# Tuning an antibody Fv against a ribosome-associated protein

The target is a ribosome-associated protein, or possibly one domain of it, and the binder is an antibody Fv. Every structure and outcome here is a computational prediction, and none comes from an assay.

Target: MSKKVVKDVLDEMTKEDLVAWIRSHHFSRPKRSEVLYLRWERQSAEVLEEMQKENRALDGVDFKERDRLAVRFNESKDPEEKLRLINLIEPYDKAMSGHIKRSQAIDRKSKKVDALYEQIDVERQKESGRRSA

Starting design: VH: EVQLVESGGGLVKPGGSLKLSCAASGFTFNPDRMSWVRQTPEKRLEWVATISLFGSLKYYPDSVKGRFTISRDNAKNSLYLQMSSLRSEDTAMYYCARNVRSREFPDFFEYWGQGTSVTVSS VL: EIVLTQSPALMAASPGEKVTITCSVSLSVSTNYFFWYQQKSETSPKPWIYGASNLASGVPVRFSGSGSGTSYSLTISSMEAEDAATYYCQQSSNNRFTFGGGTKLEIK

The two are predicted to dock like this:
């Protein structure tokens, strides 16, 4: 007994298939500003989702315990204890470093999405008149 | 249902500072650009600031540029206006506004809060 | 700065009268960047007409907007008591938003 999930035919089409379909059916062509608006709408939703996920990425990480371990490391004079403490601290520092890297990537994406909004208006002005020439 | 509630208004002396807040709710879509618009005692409407969706771009008229800072916290659905070097001409009702999203038209102020009153007087 | 000048600042009209409010713009703007708001006493402004001529949701069809470039108008074909309000024009060019001074419309 098998279950077959029927996918949307649009998802199976290549870019070339979609272009040929659109041209053969005389669909109205979107303005450049409308294409950019759809892109902005999609990309802003993606960035918002990434931000929400990252806002929770460190939930359940006990940084108070990390700080306690760091105090013990700084006070210890035993090389073997210092090594054990480094190994206990390392997962916390990796979690923080990963969070920082992902947050920086999200920040770069958010700036690009904000800038994309400006491009929409530039194209609207061109499309509403020839005064920008 | 979109609801915008401003707070933080009050009486302040010239040269003083004040921070306005706006709590937003009912956003079921991607967040939009947000703005502050004020209405003077003479009933003139004056745009004060606009902030991009993610806060990386901020726009101000010359009358407040350098004195006011718009900011937002999307996790808290909140908008802020930090005002400094306040003058008597800054006396107004301050509205929080959500700019509309549109494929066809540039932003305009679709949703407005009830306003918070700021009085700058010696 | 683009300055919007509304005329008249204050007017009254009897029920059934045709009302025309004008807005003059110091520099030509695209019609898509031109808007009207209605504000009643004790409330915040509401979008009324967008893109110079498109009625916002819920706006009665007796309202219309027209114009281009530097001259725009809002017309009420037949005044009703509920139309008594202040009307503001606004433009959005280049991330600069400026308003007219308002026209207070009263019922006679």
């Amino acid at each position: 007994m098998s279950k077959k999930v029927v996918k949307d035919v649009l998802d199976e089409m290549t870019k070339e298939d979609l272009v040929a379909w659109i041209r053969s059916h005389h669909f109205s062509r979107p303005k450049r500003s409308e294409v950019l608006y759809l892109r902005w709408e999609r990309q802003s939703a993606e960035v918002l989702e990434e931000m929400q996920k990252e806002n929770r990425a460190l939930d359940g990480v006990d940084f108070k315990e990390r700080d306690r371990l760091a105090v013990r490391f700084n006070e210890s004079k035993d090389p073997e204890e210092k090594l054990r403490l480094i190994n206990l601290i390392e997962p916390y520092d990796k979690a923080m470093s990963g969070h920082i890297k992902r947050s920086q990537a999200i920040d770069r994406k958010s700036k690009k999405v904000d800038a994309l909004y400006e491009q929409i208006d530039v194209e609207r002005q061109k499309e509403s008149g020839r005064r920008s020439a | 249902e979109v609801q915008l509630v401003e707070s933080g208004g009050g009486l302040v002396k010239p040269g003083g500072s004040l921070k306005l807040s706006c709590a937003a709710s009912g956003f079921t879509f991607n967040p939009d650009r947000m703005s502050w618009v004020r209405q003077t005692p003479e009933k003139r409407l004056e745009w004060v600031a606009t902030i991009s969706l993610f806060g990386s771009l901020k726009y101000y008229p010359d009358s407040v540029k350098g004195r006011f800072t718009i900011s937002r916290d999307n996790a808290k659905n909140s908008l802020y206006l930090q005002m400094s070097s306040l003058r008597s001409e800054d006396t107004a009702m301050y509205y929080c506004a959500r700019n509309v999203r549109s494929r066809e038209f540039p932003d305009f102020f679709e949703y407005w809060g009830q306003g918070t009153s700021v009085t700058v007087s010696s | 700065e683009i300055v919007l000048t509304q005329s008249p600042a204050l007017m009254a009209a009897s029920p059934g009268e045709k009302v025309t409010i004008t807005c003059s713009v110091s520099l030509s703007v695209s019609t898509n960047y031109f808007f009207w708001y209605q504000q009643k006493s004790e409330t915040s402004p509401k979008p009324w007409i967008y893109g110079a001529s498109n009625l916002a949701s819920g706006v009665p069809v007796r309202f219309s907007g027209s114009g281009s470039g530097t001259s725009y108008s809002l017309t009420i074909s037949s005044m009703e008591a509920e139309d008594a309000a202040t009307y503001y024009c606004q433009q959005s060019s280049n991330n600069r938003f400026t308003f007219g001074g308002g026209t207070k419309l009263e019922i006679k």

Numbering is sequential along each chain. Binder residues are labelled HC (heavy chain) or LC (light chain), and residues without a chain label are the target's.

The Fv sits on a helical surface. In CDR-H2, HC F54 lies among target S44, V47, L48, M51, S110, V113 and D114, while the surrounding loop hydrogen-bonds to D114. HC R33 pairs with E118, CDR-H3 reaches Y37, W40, Y117 and R124, and the light chain meets E118, D121, Q125 and S128. Each mutant is built on the parent sequence, the best design up to that point.

## Mutant 1

HC F54Y + LC S30G + LC Y33D ranks far worse, with no reliable pose. The swaps put a hydroxyl into the largely nonpolar pocket around target V47, L48 and M51, remove the serine that bonds to S128, and set an acid beside D121. Their effects cannot be separated here.

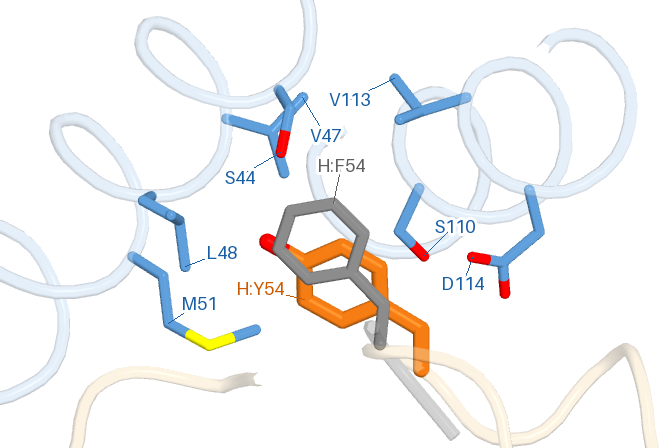
HC F54Y among target V47, L48, M51 and V113, with the old side chain gray, the new one orange and target residues blue. The close-ups each come from a single predicted structure, whose polar contacts are dashed; the description keeps to bonds found in a majority of the models.

## Mutant 2

HC R33N + HC L53Y + HC R103L is a large predicted loss. The complex is too uncertain to read, but asparagine cannot keep arginine's salt bridge to target E118, and tyrosine may crowd W40, where HC L53 rests. The effect of leucine beside Y37 is unknown.

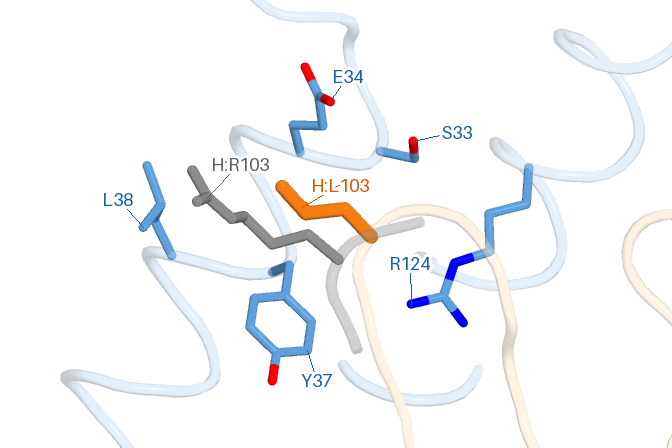
HC R103L overlaid on the parent's pose, near target E34, Y37 and L38.

## Mutant 3

HC F54W + HC S56G + HC R101F is predicted to diminish binding sharply, leaving no credible placement. Tryptophan may overfill the phenylalanine pocket, and glycine gives up a side-chain hydrogen bond to target D114. The arginine lying against Y37 and W40 also goes.

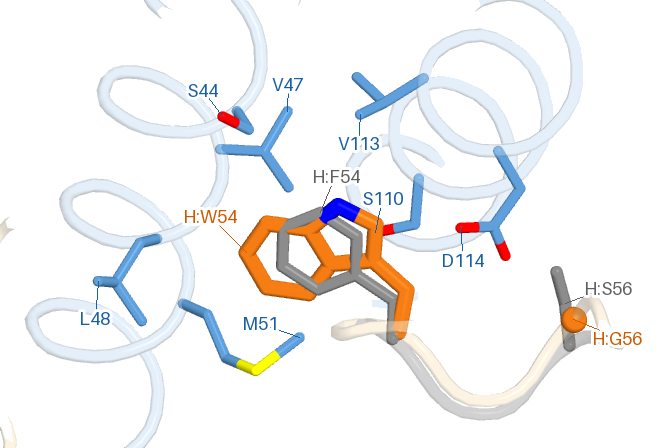
HC F54W + HC S56G with target L48, M51, V113 and D114.

## Mutant 4

HC L53W ranks far worse. This single swap is enough to unsettle the modelled complex. The leucine touches target W40 while its backbone bonds to D114, so a bulky ring probably pushes CDR-H2 out of position. That would also fit the tyrosine in mutant 2.

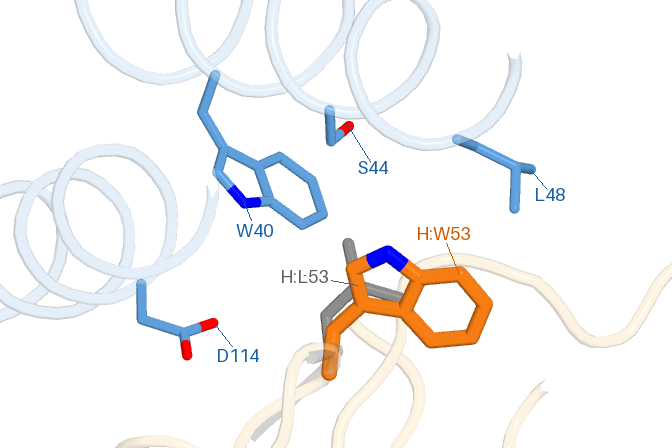
HC L53W near target W40, S44, L48 and D114.

## Mutant 5

HC R103P ranks better and becomes the parent sequence. Proline rests on target Y37 just as arginine does. Elsewhere, packing is lost between HC P31 and L48, HC R101 and Y37, and LC Y33 and Q125, so the contacts do not explain the gain. Proline may stiffen CDR-H3 in a suitable shape.

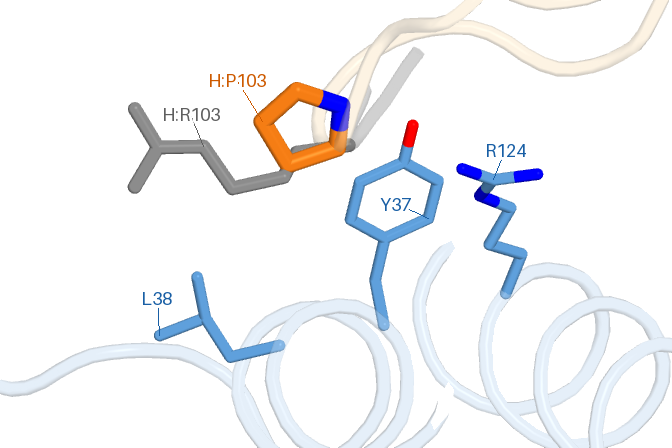
HC R103P beside target Y37, L38 and R124.

## Mutant 6

With HC R33E + HC F54Y + LC Y33S, the predicted loss is large and the pose indeterminate. Glutamate near target E118 should be repelled, and serine removes the ring lying against D121. The pocket again has to take a hydroxyl.

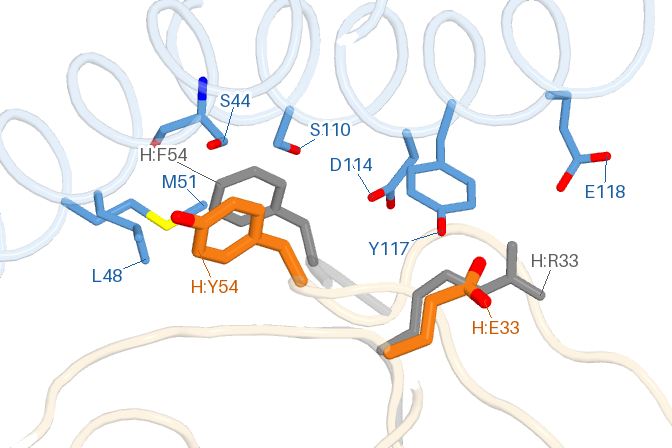
HC F54Y + HC R33E overlaid on the parent's pose, with target L48, M51, Y117 and E118.

## Mutant 7

HC F54Y + HC P106E + LC Y33F ranks far worse, without a dependable pose. Glutamate replaces a proline that grazes target D121 and R124, and phenylalanine cannot keep the LC Y33 hydrogen bond to D121. HC F54Y is common to mutants 1, 6 and 7, which makes it a suspect, though it is never isolated.

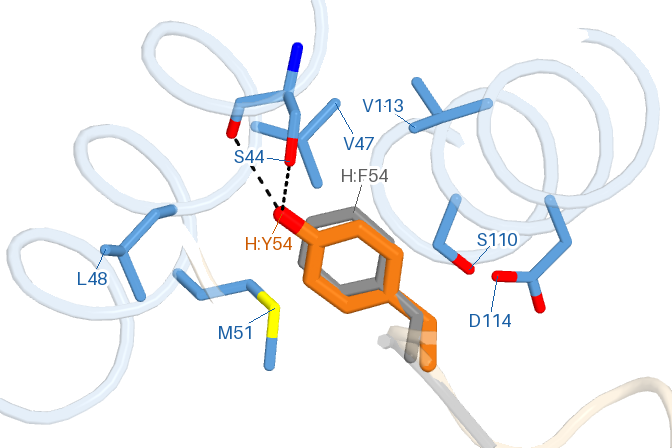
HC F54Y surrounded by target S44, V47, L48, M51 and V113.

## Mutant 8

HC D32P + HC R33K + LC N32L is predicted to boost binding, and all three swaps carry forward. HC D32 only brushes target W40, whereas proline packs against both W40 and Y117. Lysine keeps the Y117 contact and forms a salt bridge to E118. LC L32 settles on R124, where asparagine has no lasting contact, and LC Y33 regains its packing on Q125. Added nonpolar contact plausibly helps, but the credit is shared.

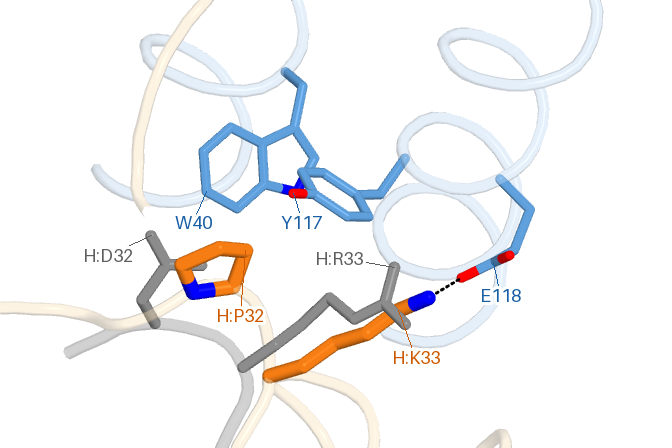
HC R33K + HC D32P with target W40, Y117 and E118.

## Mutant 9

HC E104D + LC S30I + LC Y33D ranks level with the parent sequence, which stays. LC I30 packs against target S128, and LC D33 trades the tyrosine's D121 contacts for a salt bridge to R124 and a hydrogen bond to Q125. However, HC D104 approaches the like-charged E34, HC K33 loses E118, and CDR-H3 loses backbone bonds to R124. These changes seem to cancel. Since LC Y33D is tolerated here, it is a less likely culprit in mutant 1.

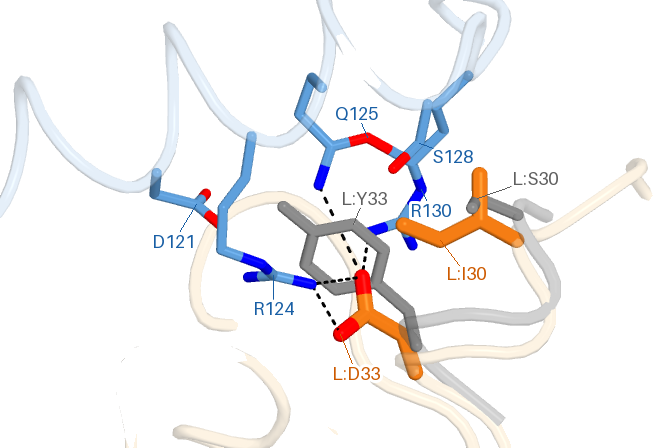
LC Y33D + LC S30I with target D121, R124, Q125 and S128.

## Mutant 10

HC N30Y + HC L57H + LC L32W leaves predicted binding about the same and is not adopted. HC Y30 firms up a marginal contact with target L48, histidine takes over leucine's packing on D114 and E118, and LC W32 lies on R131 instead of R124. HC K33 gains a salt bridge to D121, but LC Y33 lets go of that residue and HC P103 loses its backbone bond to R124. The exchange looks even.

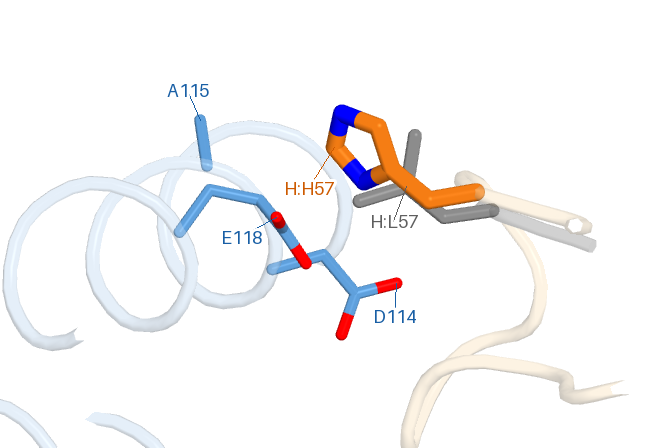
HC L57H next to target D114, A115 and E118.

## Mutant 11

A large predicted loss follows HC N30D + HC D107V + LC S28Y, and the Fv has no trustworthy position. HC N30 barely reaches the target and LC S28 makes no steady contact. Valine's inability to keep the HC D107 hydrogen bond to target Y117 is therefore the most evident cost, though an unproven cause.

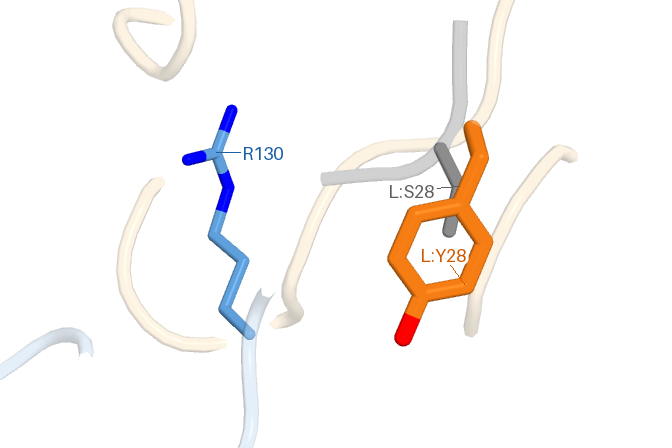
LC S28Y overlaid on the parent's pose, near target R130.

## Mutant 12

HC K33M + HC L57R + LC S93Y ranks worse. Methionine still lies on target Y117 but gives up the E118 salt bridge, which HC R57 now makes. LC Y93 adds contacts with Q125, R130 and the R131 backbone. Meanwhile HC R101 loses E41, LC L32 loses R124 and LC N95 loses E118. New contacts at the rim apparently do not repay these losses.

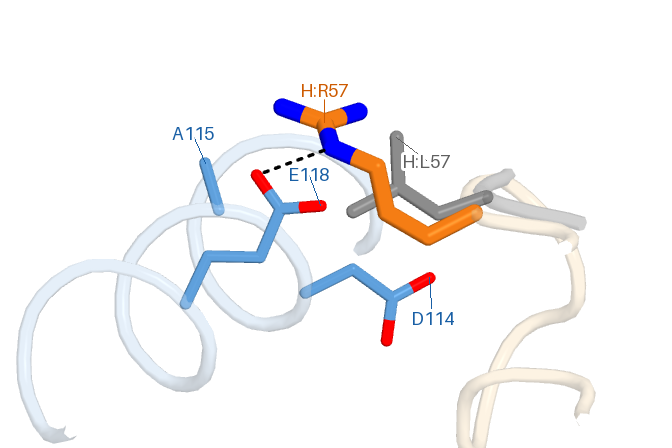
HC L57R alongside target D114, A115 and E118.

## Mutant 13

HC S56N + HC R101H + HC D107E brings no appreciable change in rank, so the parent sequence stands. Asparagine keeps the bonds to target D114 and adds bonds to S110, while glutamate keeps the Y117 hydrogen bond and packs there too. Histidine exchanges the E41 salt bridge for contacts with Y37 and W40. Preserving the polar partners may be why this set is tolerated.

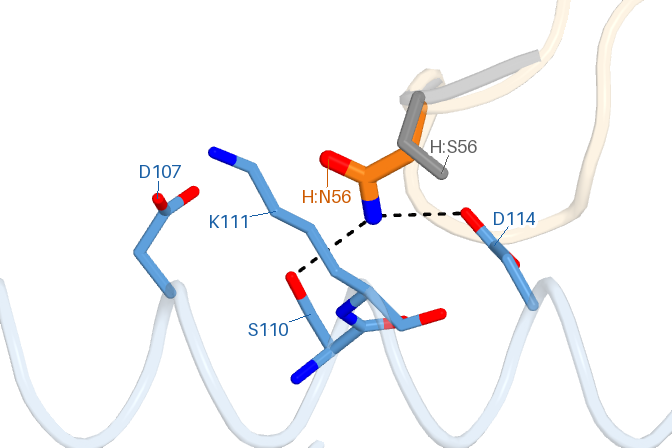
HC S56N with target S110, K111 and D114.

## Mutant 14

HC K33R + LC Y33W + LC S92K is a predicted gain and becomes the parent sequence. The restored arginine bridges to both target E118 and D121, and LC K92 reaches D121 from a position with no steady contact before. Tryptophan gives up tyrosine's hydrogen bond but spreads across D121, R124 and Q125. Backbone bonds to R124 and the LC N94 bond to Q125 are lost, and HC D107 now sits near the like-charged D121. Better charge pairing and broader packing probably outweigh those costs.

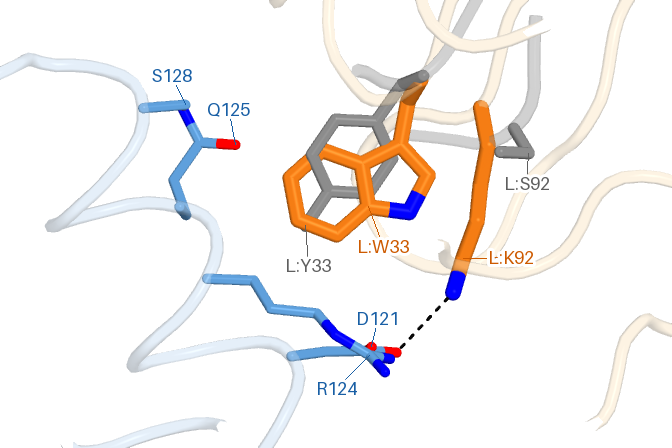
LC Y33W + LC S92K with target D121, R124 and Q125.

## Mutant 15

HC R101Y + HC P103R + HC P106G is predicted to diminish binding and is dropped. Tyrosine leaves target W40 and E41 for Y37, Y117, I120 and R124. HC R103 keeps Y37 and adds a backbone bond to R124, while glycine loses most of proline's packing on R124. Removing both prolines may loosen CDR-H3, consistent with mutant 5.

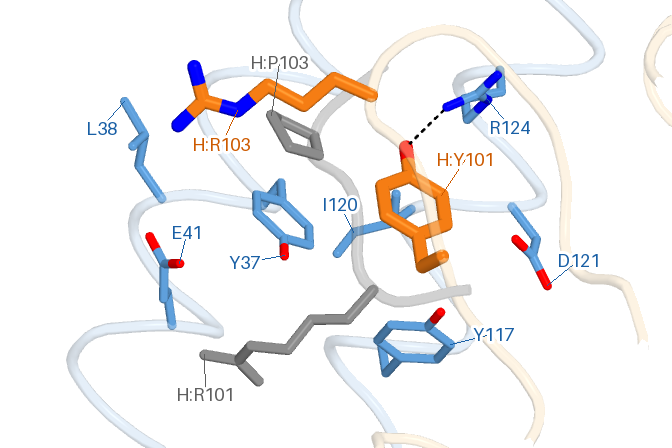
HC R101Y + HC P103R near target Y37, E41, Y117 and R124.

## The best design

Mutant 14 is the best overall, ranking far better than the start with a confidently modelled interface. It carries HC D32P + HC R103P + LC N32L + LC Y33W + LC S92K, with HC R33 back as it began.

Final design: VH: EVQLVESGGGLVKPGGSLKLSCAASGFTFNPPRMSWVRQTPEKRLEWVATISLFGSLKYYPDSVKGRFTISRDNAKNSLYLQMSSLRSEDTAMYYCARNVRSPEFPDFFEYWGQGTSVTVSS VL: EIVLTQSPALMAASPGEKVTITCSVSLSVSTLWFFWYQQKSETSPKPWIYGASNLASGVPVRFSGSGSGTSYSLTISSMEAEDAATYYCQQKSNNRFTFGGGTKLEIK

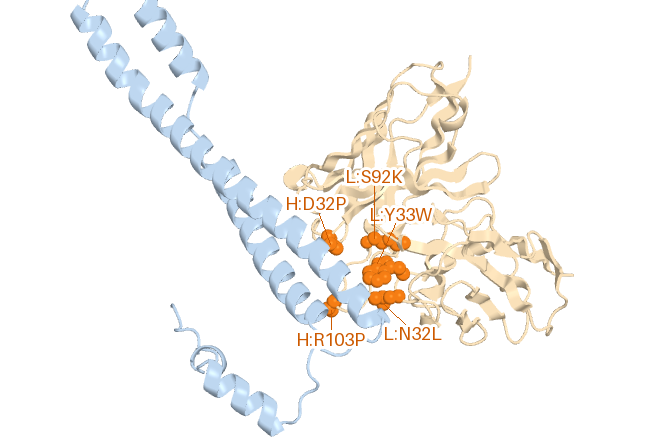
The final complex, with the target pale blue, the binder pale orange and side chains that differ from the start as orange spheres.

## What this target wants

The predictions favor an intact CDR-H2, with HC F54 in the nonpolar pocket, a modest leucine at HC 53, and hydrogen-bond donors such as HC S52 and HC S56 around target D114. Larger rings at HC 53 or HC 54 are best avoided, although only HC L53W is tested alone.

Target E118 and D121 appear to want positive partners: arginine or lysine at HC 33, and lysine at LC 92. Every mutant with a neutral or acidic residue at HC 33 ranks worse, always alongside other swaps. HC 107 seems best left acidic.

Proline suits HC 103 beside target Y37, and probably HC 32 against W40 and Y117. LC L32 and LC W33 supply nonpolar cover around R124. Extra rim contacts bring no predicted gain when established ones are lost in exchange.